A phenylalanine on a helix of the toxin ParE1/3/4, from Pseudomonadota, sits amid a binding site that mixes greasy side chains with acidic ones. Our binder is an 88-residue minibinder that meets this site with two helices. All structures here are models, and computation, not experiment, decides whether a mutation helps, hurts or leaves binding alone.

The target sequence is MKPVITRRLADTDIETAFSYYMHEAGGAVASDFVEAVDALFSHIEQYPDAGSNHYGEQLDIPGLQHRLLTRFPYVVFYIEQPAYMDVLRVLHQQMDIPAQLQANI

The starting binder is DDYYRSNFWSLVKEILDEIKSKIKEIIKKLEEEEEEEEEEEESSSSSSSLSLLIDEAYGFLFEFMVLVNENGVDQEVAKDLVLKEIKN

Predicted complex (target, then binder):
């Protein structure tokens, strides 16, 4: 089973979302967000091929997959690597997803 | 730089587990105190206080994220600092 490893920019994405929920809804909702992220990362580890490749095909980013978080409007973008699942970004679904993903190249 | 691998999430999970353990201890102590006070009165006034305690507890997780992502503190050092604060 390949472990999920987050990139630095994905770490910042998670912090920004967590801070938003801490300020706007309180610690209980913010903790629900972190738990939803954890559940999805665990599912990615168990089912590395289950993601959608729609953005990867549209943007010509080989191997790019994505999945939506349960109960929160966030999308996790990742690529399967030889030894790990490489989580690139955790983005709000209303962001300009193509712009956000291409800013990383 | 933005593609550097990170132990971030595994450390987040460690801190989260400790926060949950601490909140469970606090809830258990509050329930024991309510049982003792039940003999004398029955009003419930703990929901606002519990919400503040939960906010404070998850504030430690936010502190970890800020130390690492914004202040550049070593991830293991940041984890150890925050875990110490949670345990008092």
């Amino acid at each position: 089973m390949k472990p999920v490893i987050t990139r630095r920019l994905a770490d910042t994405d998670i912090e920004t979302a967590f801070s938003y929920y801490m300020h706007e809804a309180g610690g209980a909702v913010a903790s629900d967000f972190v738990e939803a992220v954890d559940a999805l990362f665990s599912h990615i580890e168990q089912y590395p091929d289950a993601g959608s490749n729609h953005y990867g095909e549209q943007l010509d980013i080989p191997g790019l997959q994505h999945r939506l978080l349960t109960r929160f409007p966030y999308v996790v973008f990742y690529i399967e690597q030889p030894a790990y699942m490489d989580v690139l970004r955790v983005l709000h679904q209303q962001m300009d997803i193509p712009a956000q993903l291409q800013a990383n190249i | 730089d933005d593609y550097y691998r990170s132990n971030f999430w595994s450390l987040v999970k460690e801190i989260l587990d400790e926060i949950k353990s601490k909140i469970k201890e606090i809830i258990k102590k509050l329930e024991e105190e309510e049982e003792e006070e039940e003999e004398e009165e029955e009003s419930s006034s703990s929901s606002s206080s519990l919400s503040l305690l939960i906010d404070e507890a998850y504030g430690f997780l936010f502190e970890f994220m800020v130390l690492v992502n914004e202040n550049g503190v070593d991830q293991e050092v940041a984890k150890d600092l925050v875990l110490k604060e949670i345990k008092n």

Every mutation is in the binder, and each design is compared with the parent sequence, the best so far.

What happens if we change phenylalanine 62 to valine, where the second helix rests against target Glu15, Phe18 and Ser19? Predicted binding is greatly reduced, and no reliable complex emerges. Valine, short and branched near the backbone, probably cannot reach across this patch.

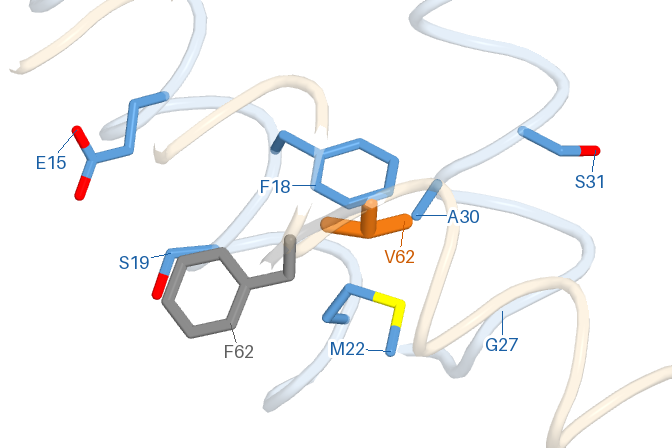
Phenylalanine 62 to valine near target Glu15, Phe18 and Ser19, with the old side chain gray, the new one orange and the target blue. Only one of the repeated predictions is pictured each time, with dashes for its possible hydrogen bonds; some don't hold up in repeat predictions, and the text doesn't count them.

How about aspartate 55 to glutamate together with glutamate 70 to arginine? Binder Asp55 hydrogen-bonds to the backbone of target Gly27, while binder Glu70 lies against the like-charged target Glu15. The pair is predicted to be strongly deleterious. Glu55 keeps the bond and Arg70 forms a salt bridge with Glu15, but binder Trp9 loses its hydrogen bond to target Asp38, and binder Ile54 leaves Gly27. Either mutation could be responsible.

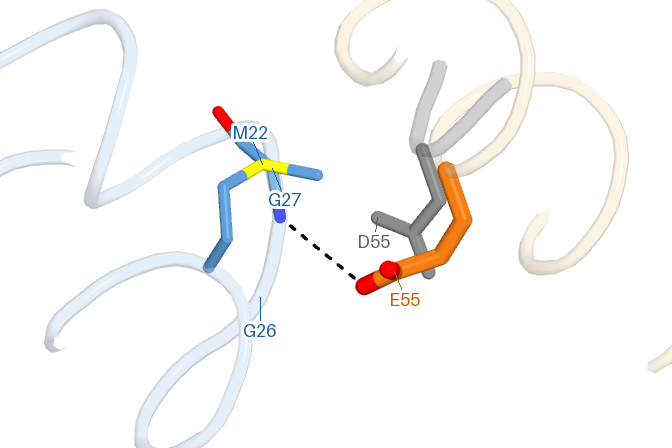
Aspartate 55 to glutamate beside target Met22, Gly26 and Gly27.

What does phenylalanine 8 to leucine do in the first helix, where the ring lies against target Asp11? It sharply reduces predicted binding and leaves the binder's placement uncertain. Greasiness alone seems insufficient here; a broad, flat ring may matter.

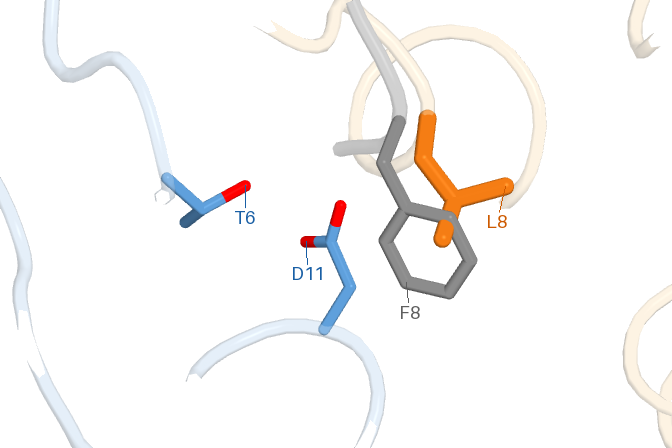
Phenylalanine 8 to leucine near target Thr6 and Asp11.

And serine 6 to asparagine, at a loop position that only grazes target Ile5, Thr6 and Asp11? Predicted binding is reduced. Asn6 finds no lasting partner, and the distant binder Ile54 loses target Gly27. These contacts offer no clear explanation.

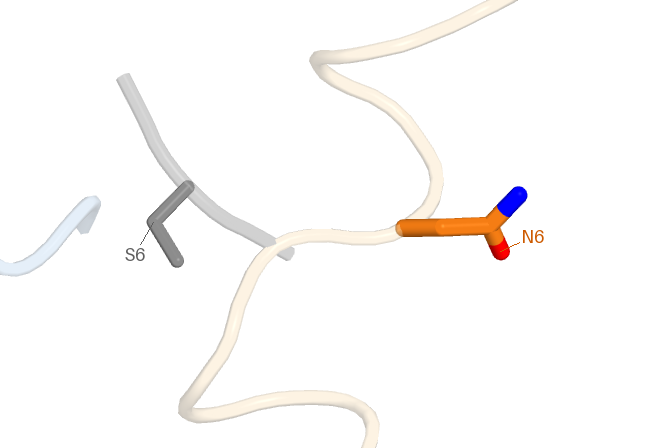
Serine 6 to asparagine, with no target residue close enough to draw.

Suppose we combine tyrosine 4 to arginine, in a loop with no lasting target contact, and phenylalanine 8 to serine, beside target Asp11? The predicted effect is severely deleterious, with no dependable binding arrangement. Losing the ring again is a plausible cause, though Arg4 may contribute.

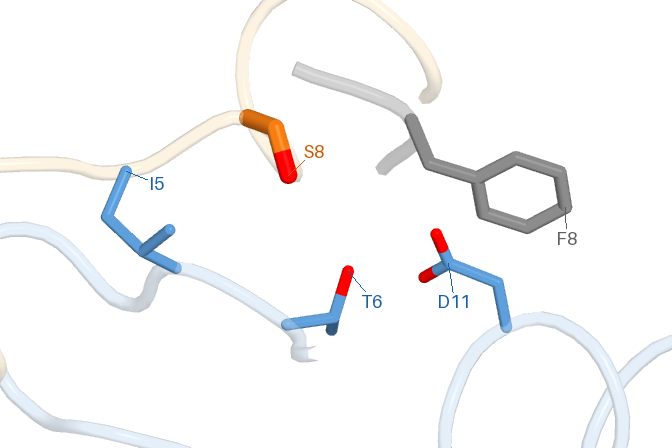
Phenylalanine 8 to serine near target Ile5, Thr6 and Asp11.

What comes of valine 12 to leucine, where the first helix just brushes target Val34? This mutation is predicted to be beneficial and joins the parent sequence. Leu12 still only brushes Val34, but binder Met65 gains target Ile14, while binder Trp9 loses Val34. The benefit may be indirect, with leucine favoring the helix or adjusting how the two helices sit.

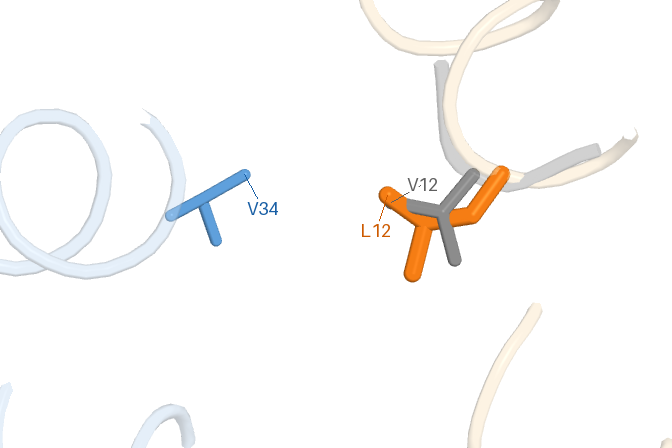
Valine 12 to leucine beside target Val34.

Now, what does glutamate 70 to arginine do alone, replacing the acid next to target Glu15? Predicted binding is greatly reduced, and the model cannot place the binder with confidence. Opposite charges ought to attract, so simple charge pairing does not explain this. We keep Glu70.

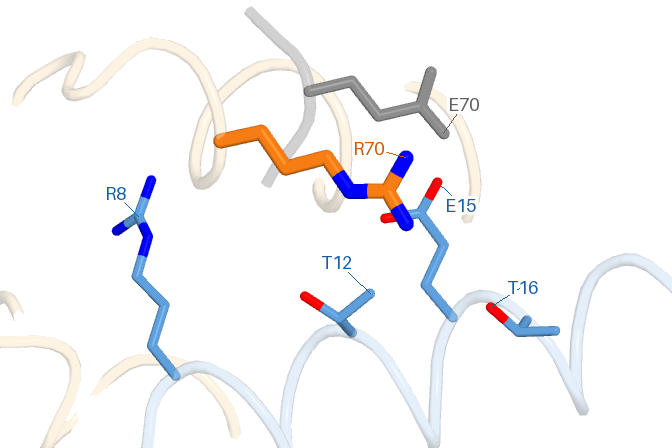
Glutamate 70 to arginine near target Arg8, Thr12, Glu15 and Thr16.

Where does tyrosine 58 to phenylalanine take us, given that this second-helix ring lies against target Phe18 and Ser31? The mutation is predicted to be neutral, so the parent sequence stands. Phe58 holds both contacts, although binder Met65 loses target Ile14. The hydroxyl appears dispensable.

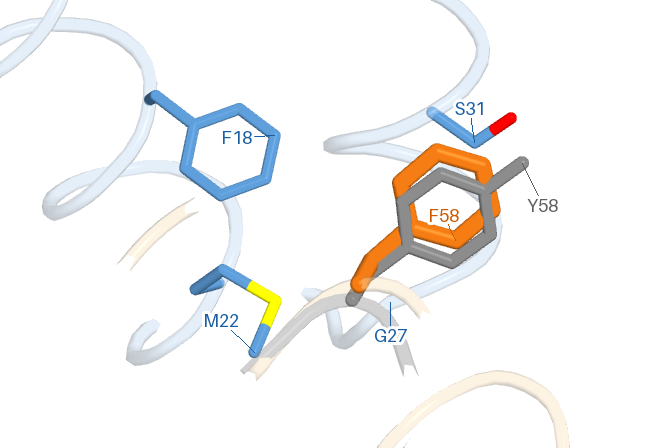
Tyrosine 58 to phenylalanine among target Phe18, Met22, Gly27 and Ser31.

What about tyrosine 58 to glutamate, against those same target residues? Here predicted binding is much reduced, and no convincing complex forms. A charge is probably costly to bury beside the ring of target Phe18.

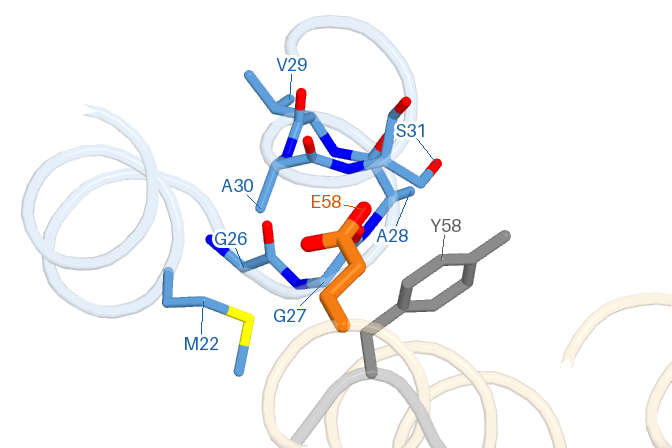
Tyrosine 58 to glutamate near target Met22, Gly27 and Ser31.

How does a design fare with aspartate 2 to proline and phenylalanine 62 to leucine? The first sits in a loop without steady target contact; the second covers target Glu15, Phe18 and Ser19. Predicted binding is improved, and both mutations enter the parent sequence. Pro2 stays clear of the target, Leu62 keeps Phe18 and Ser19 but releases Glu15, and binder Ser6 gains a hydrogen bond to target Asp11. Leucine may supply the reach that valine lacked, while proline may stiffen the loop, but we cannot divide the credit.

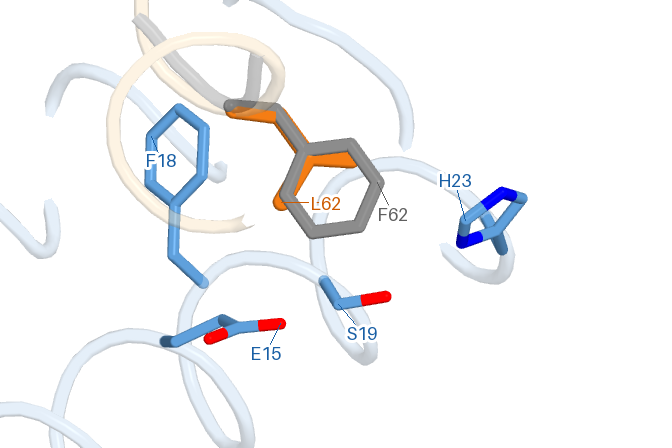
Phenylalanine 62 to leucine near target Glu15, Phe18, Ser19 and His23.

What follows from leucine 16 to phenylalanine, where the first helix meets target Val34? Predicted binding is essentially unchanged, and Leu16 stays. The ring touches target Ser31 and Glu35 as well as Val34, but binder Tyr58 loses target Phe18 and binder Leu61 loses Val34. Gains and losses may cancel.

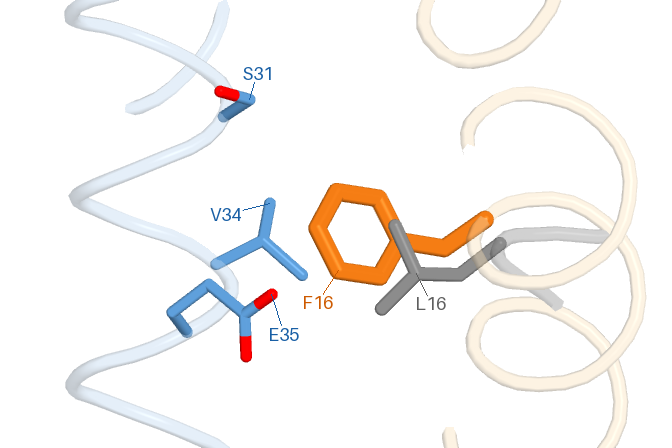
Leucine 16 to phenylalanine beside target Ser31, Val34 and Glu35.

And if leucine 16 to phenylalanine, at target Val34, comes with glutamate 70 to arginine, at target Glu15? The combination is predicted to be highly deleterious and yields no trustworthy complex. Since Phe16 alone is tolerated and Arg70 alone is not, arginine is the likely cause.

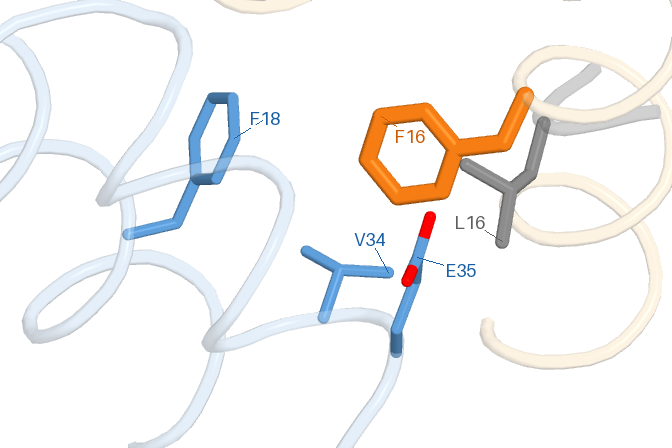
Leucine 16 to phenylalanine near target Phe18, Val34 and Glu35.

What should we expect from tyrosine 3 to aspartate, in a loop with no persistent target contact? The prediction is neutral, and the mutation is not kept. Asp3 skims target Arg7, while binder Lys13 no longer lies against target Asp38. This peripheral position seems to contribute little.

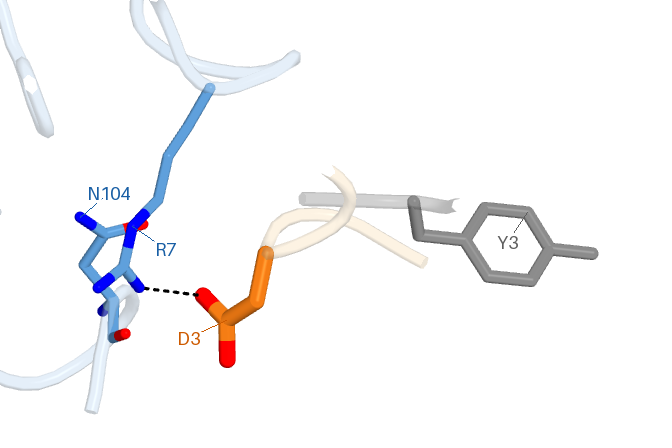
Tyrosine 3 to aspartate near target Arg7 and Asn104.

What of arginine 5 to asparagine, in the loop grazing target Ile5, alongside phenylalanine 8 to tryptophan, against target Asp11? Predicted binding stays about the same, as does the parent sequence. Trp8 spans target Asp11 and Ile14, and binder Asn5 and the backbones of Tyr3 and Tyr4 hydrogen-bond to target Arg8. However, binder Ser6 loses its bond to Asp11, and binder Met65 loses Ile14. The result fits a preference for an aromatic ring at position 8.

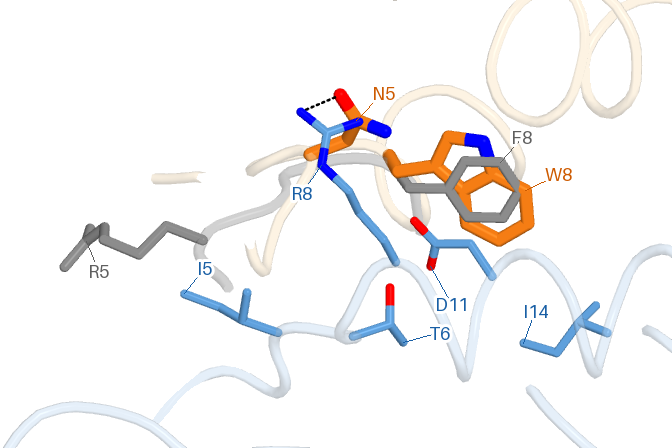
Phenylalanine 8 to tryptophan and arginine 5 to asparagine near target Ile5, Arg8, Asp11 and Ile14.

How does leucine 16 to phenylalanine, at target Val34, combine with tyrosine 58 to methionine, whose original ring contacts target Phe18, Met22, Gly27 and Ser31? Together they are predicted to be neutral, and neither is retained. Met58 preserves these contacts, and Phe16 again adds target Ser31 and Glu35. Binder Asn7 picks up target Val4 and Ile5, while binder Ser6 and Leu61 lose target Asp11 and Val34, respectively. Position 58 apparently needs hydrophobic bulk more than a ring.

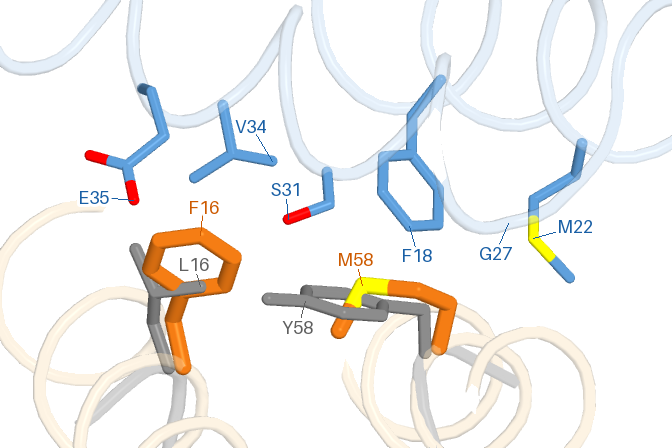
Tyrosine 58 to methionine and leucine 16 to phenylalanine near target Phe18, Met22, Ser31 and Val34.

What happens with leucine 61 to valine and leucine 62 to glutamate? Both leucines touch target Phe18, the first also reaching Val34 and the second Ser19. Predicted binding is drastically reduced. Val61 keeps only Phe18, and Glu62 moves to target Met22 and His23, hydrogen-bonding to the histidine. Binder Met65 loses target Ile14, and binder Asn69 loses target Asp11. Thinner hydrophobic cover over Phe18 probably loosens this helix, though the two effects cannot be separated.

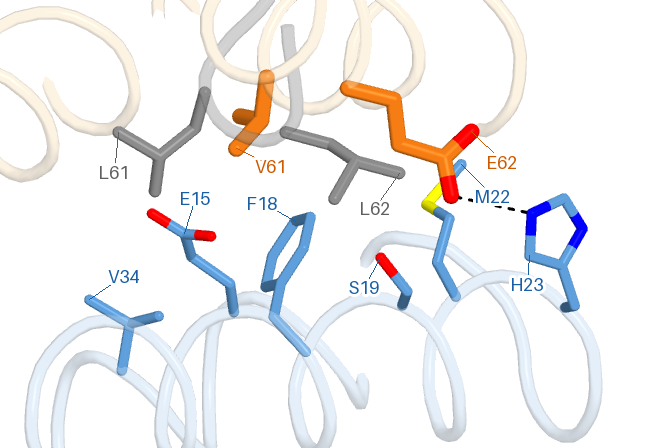
Leucine 62 to glutamate and leucine 61 to valine near target Phe18, Met22, His23 and Val34.

And aspartate 55 to asparagine, at the hydrogen bond to the backbone of target Gly27? This leaves predicted binding about unchanged, so Asp55 remains. Asn55 keeps the bond, although binder Tyr58 slips off Gly27. The charge seems unnecessary.

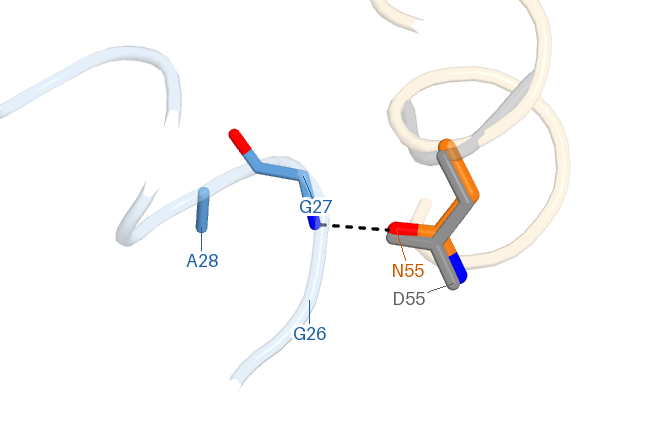
Aspartate 55 to asparagine beside target Gly26, Gly27 and Ala28.

The best design therefore carries aspartate 2 to proline, valine 12 to leucine and phenylalanine 62 to leucine. Its interface is confidently modelled, and its predicted binding is improved over the start.

Its sequence is DPYYRSNFWSLLKEILDEIKSKIKEIIKKLEEEEEEEEEEEESSSSSSSLSLLIDEAYGFLLEFMVLVNENGVDQEVAKDLVLKEIKN

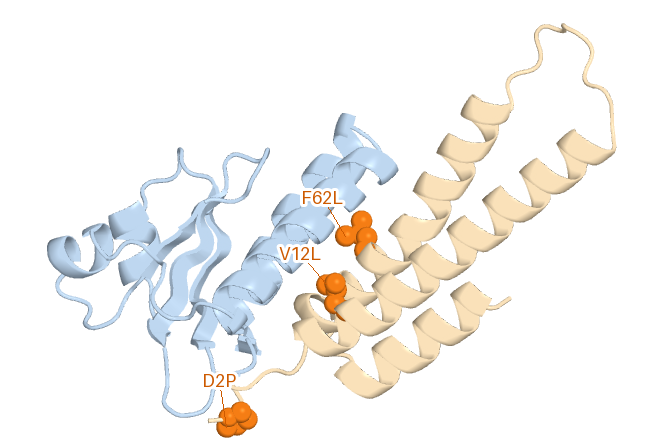
The whole final complex, with the target pale blue, the binder pale orange and the mutated side chains as orange spheres.

So what does this target want? The predictions favor hydrophobic cover over its Phe18, supplied by binder positions 58, 61, 62 and 65. Position 58 accepts tyrosine, phenylalanine or methionine, and leucine suits 62. On the first helix, they favor an aromatic ring at 8, leucine at 12, and leucine or phenylalanine at 16. Binder Trp9, never mutated, lies against target Ile14, Val37, Asp38 and Phe41.

Around this core, the modelled binder pairs Lys13 and Lys20 with target Asp38 and Glu35, and hydrogen-bonds through Ser6 and Asn69 to target Asp11. Aspartate or asparagine at 55 serves the backbone of target Gly27. The predictions argue against acids or shortened side chains over Phe18, against losing the ring at 8, against asparagine at 6, and against arginine at 70, however inviting its salt bridge looks.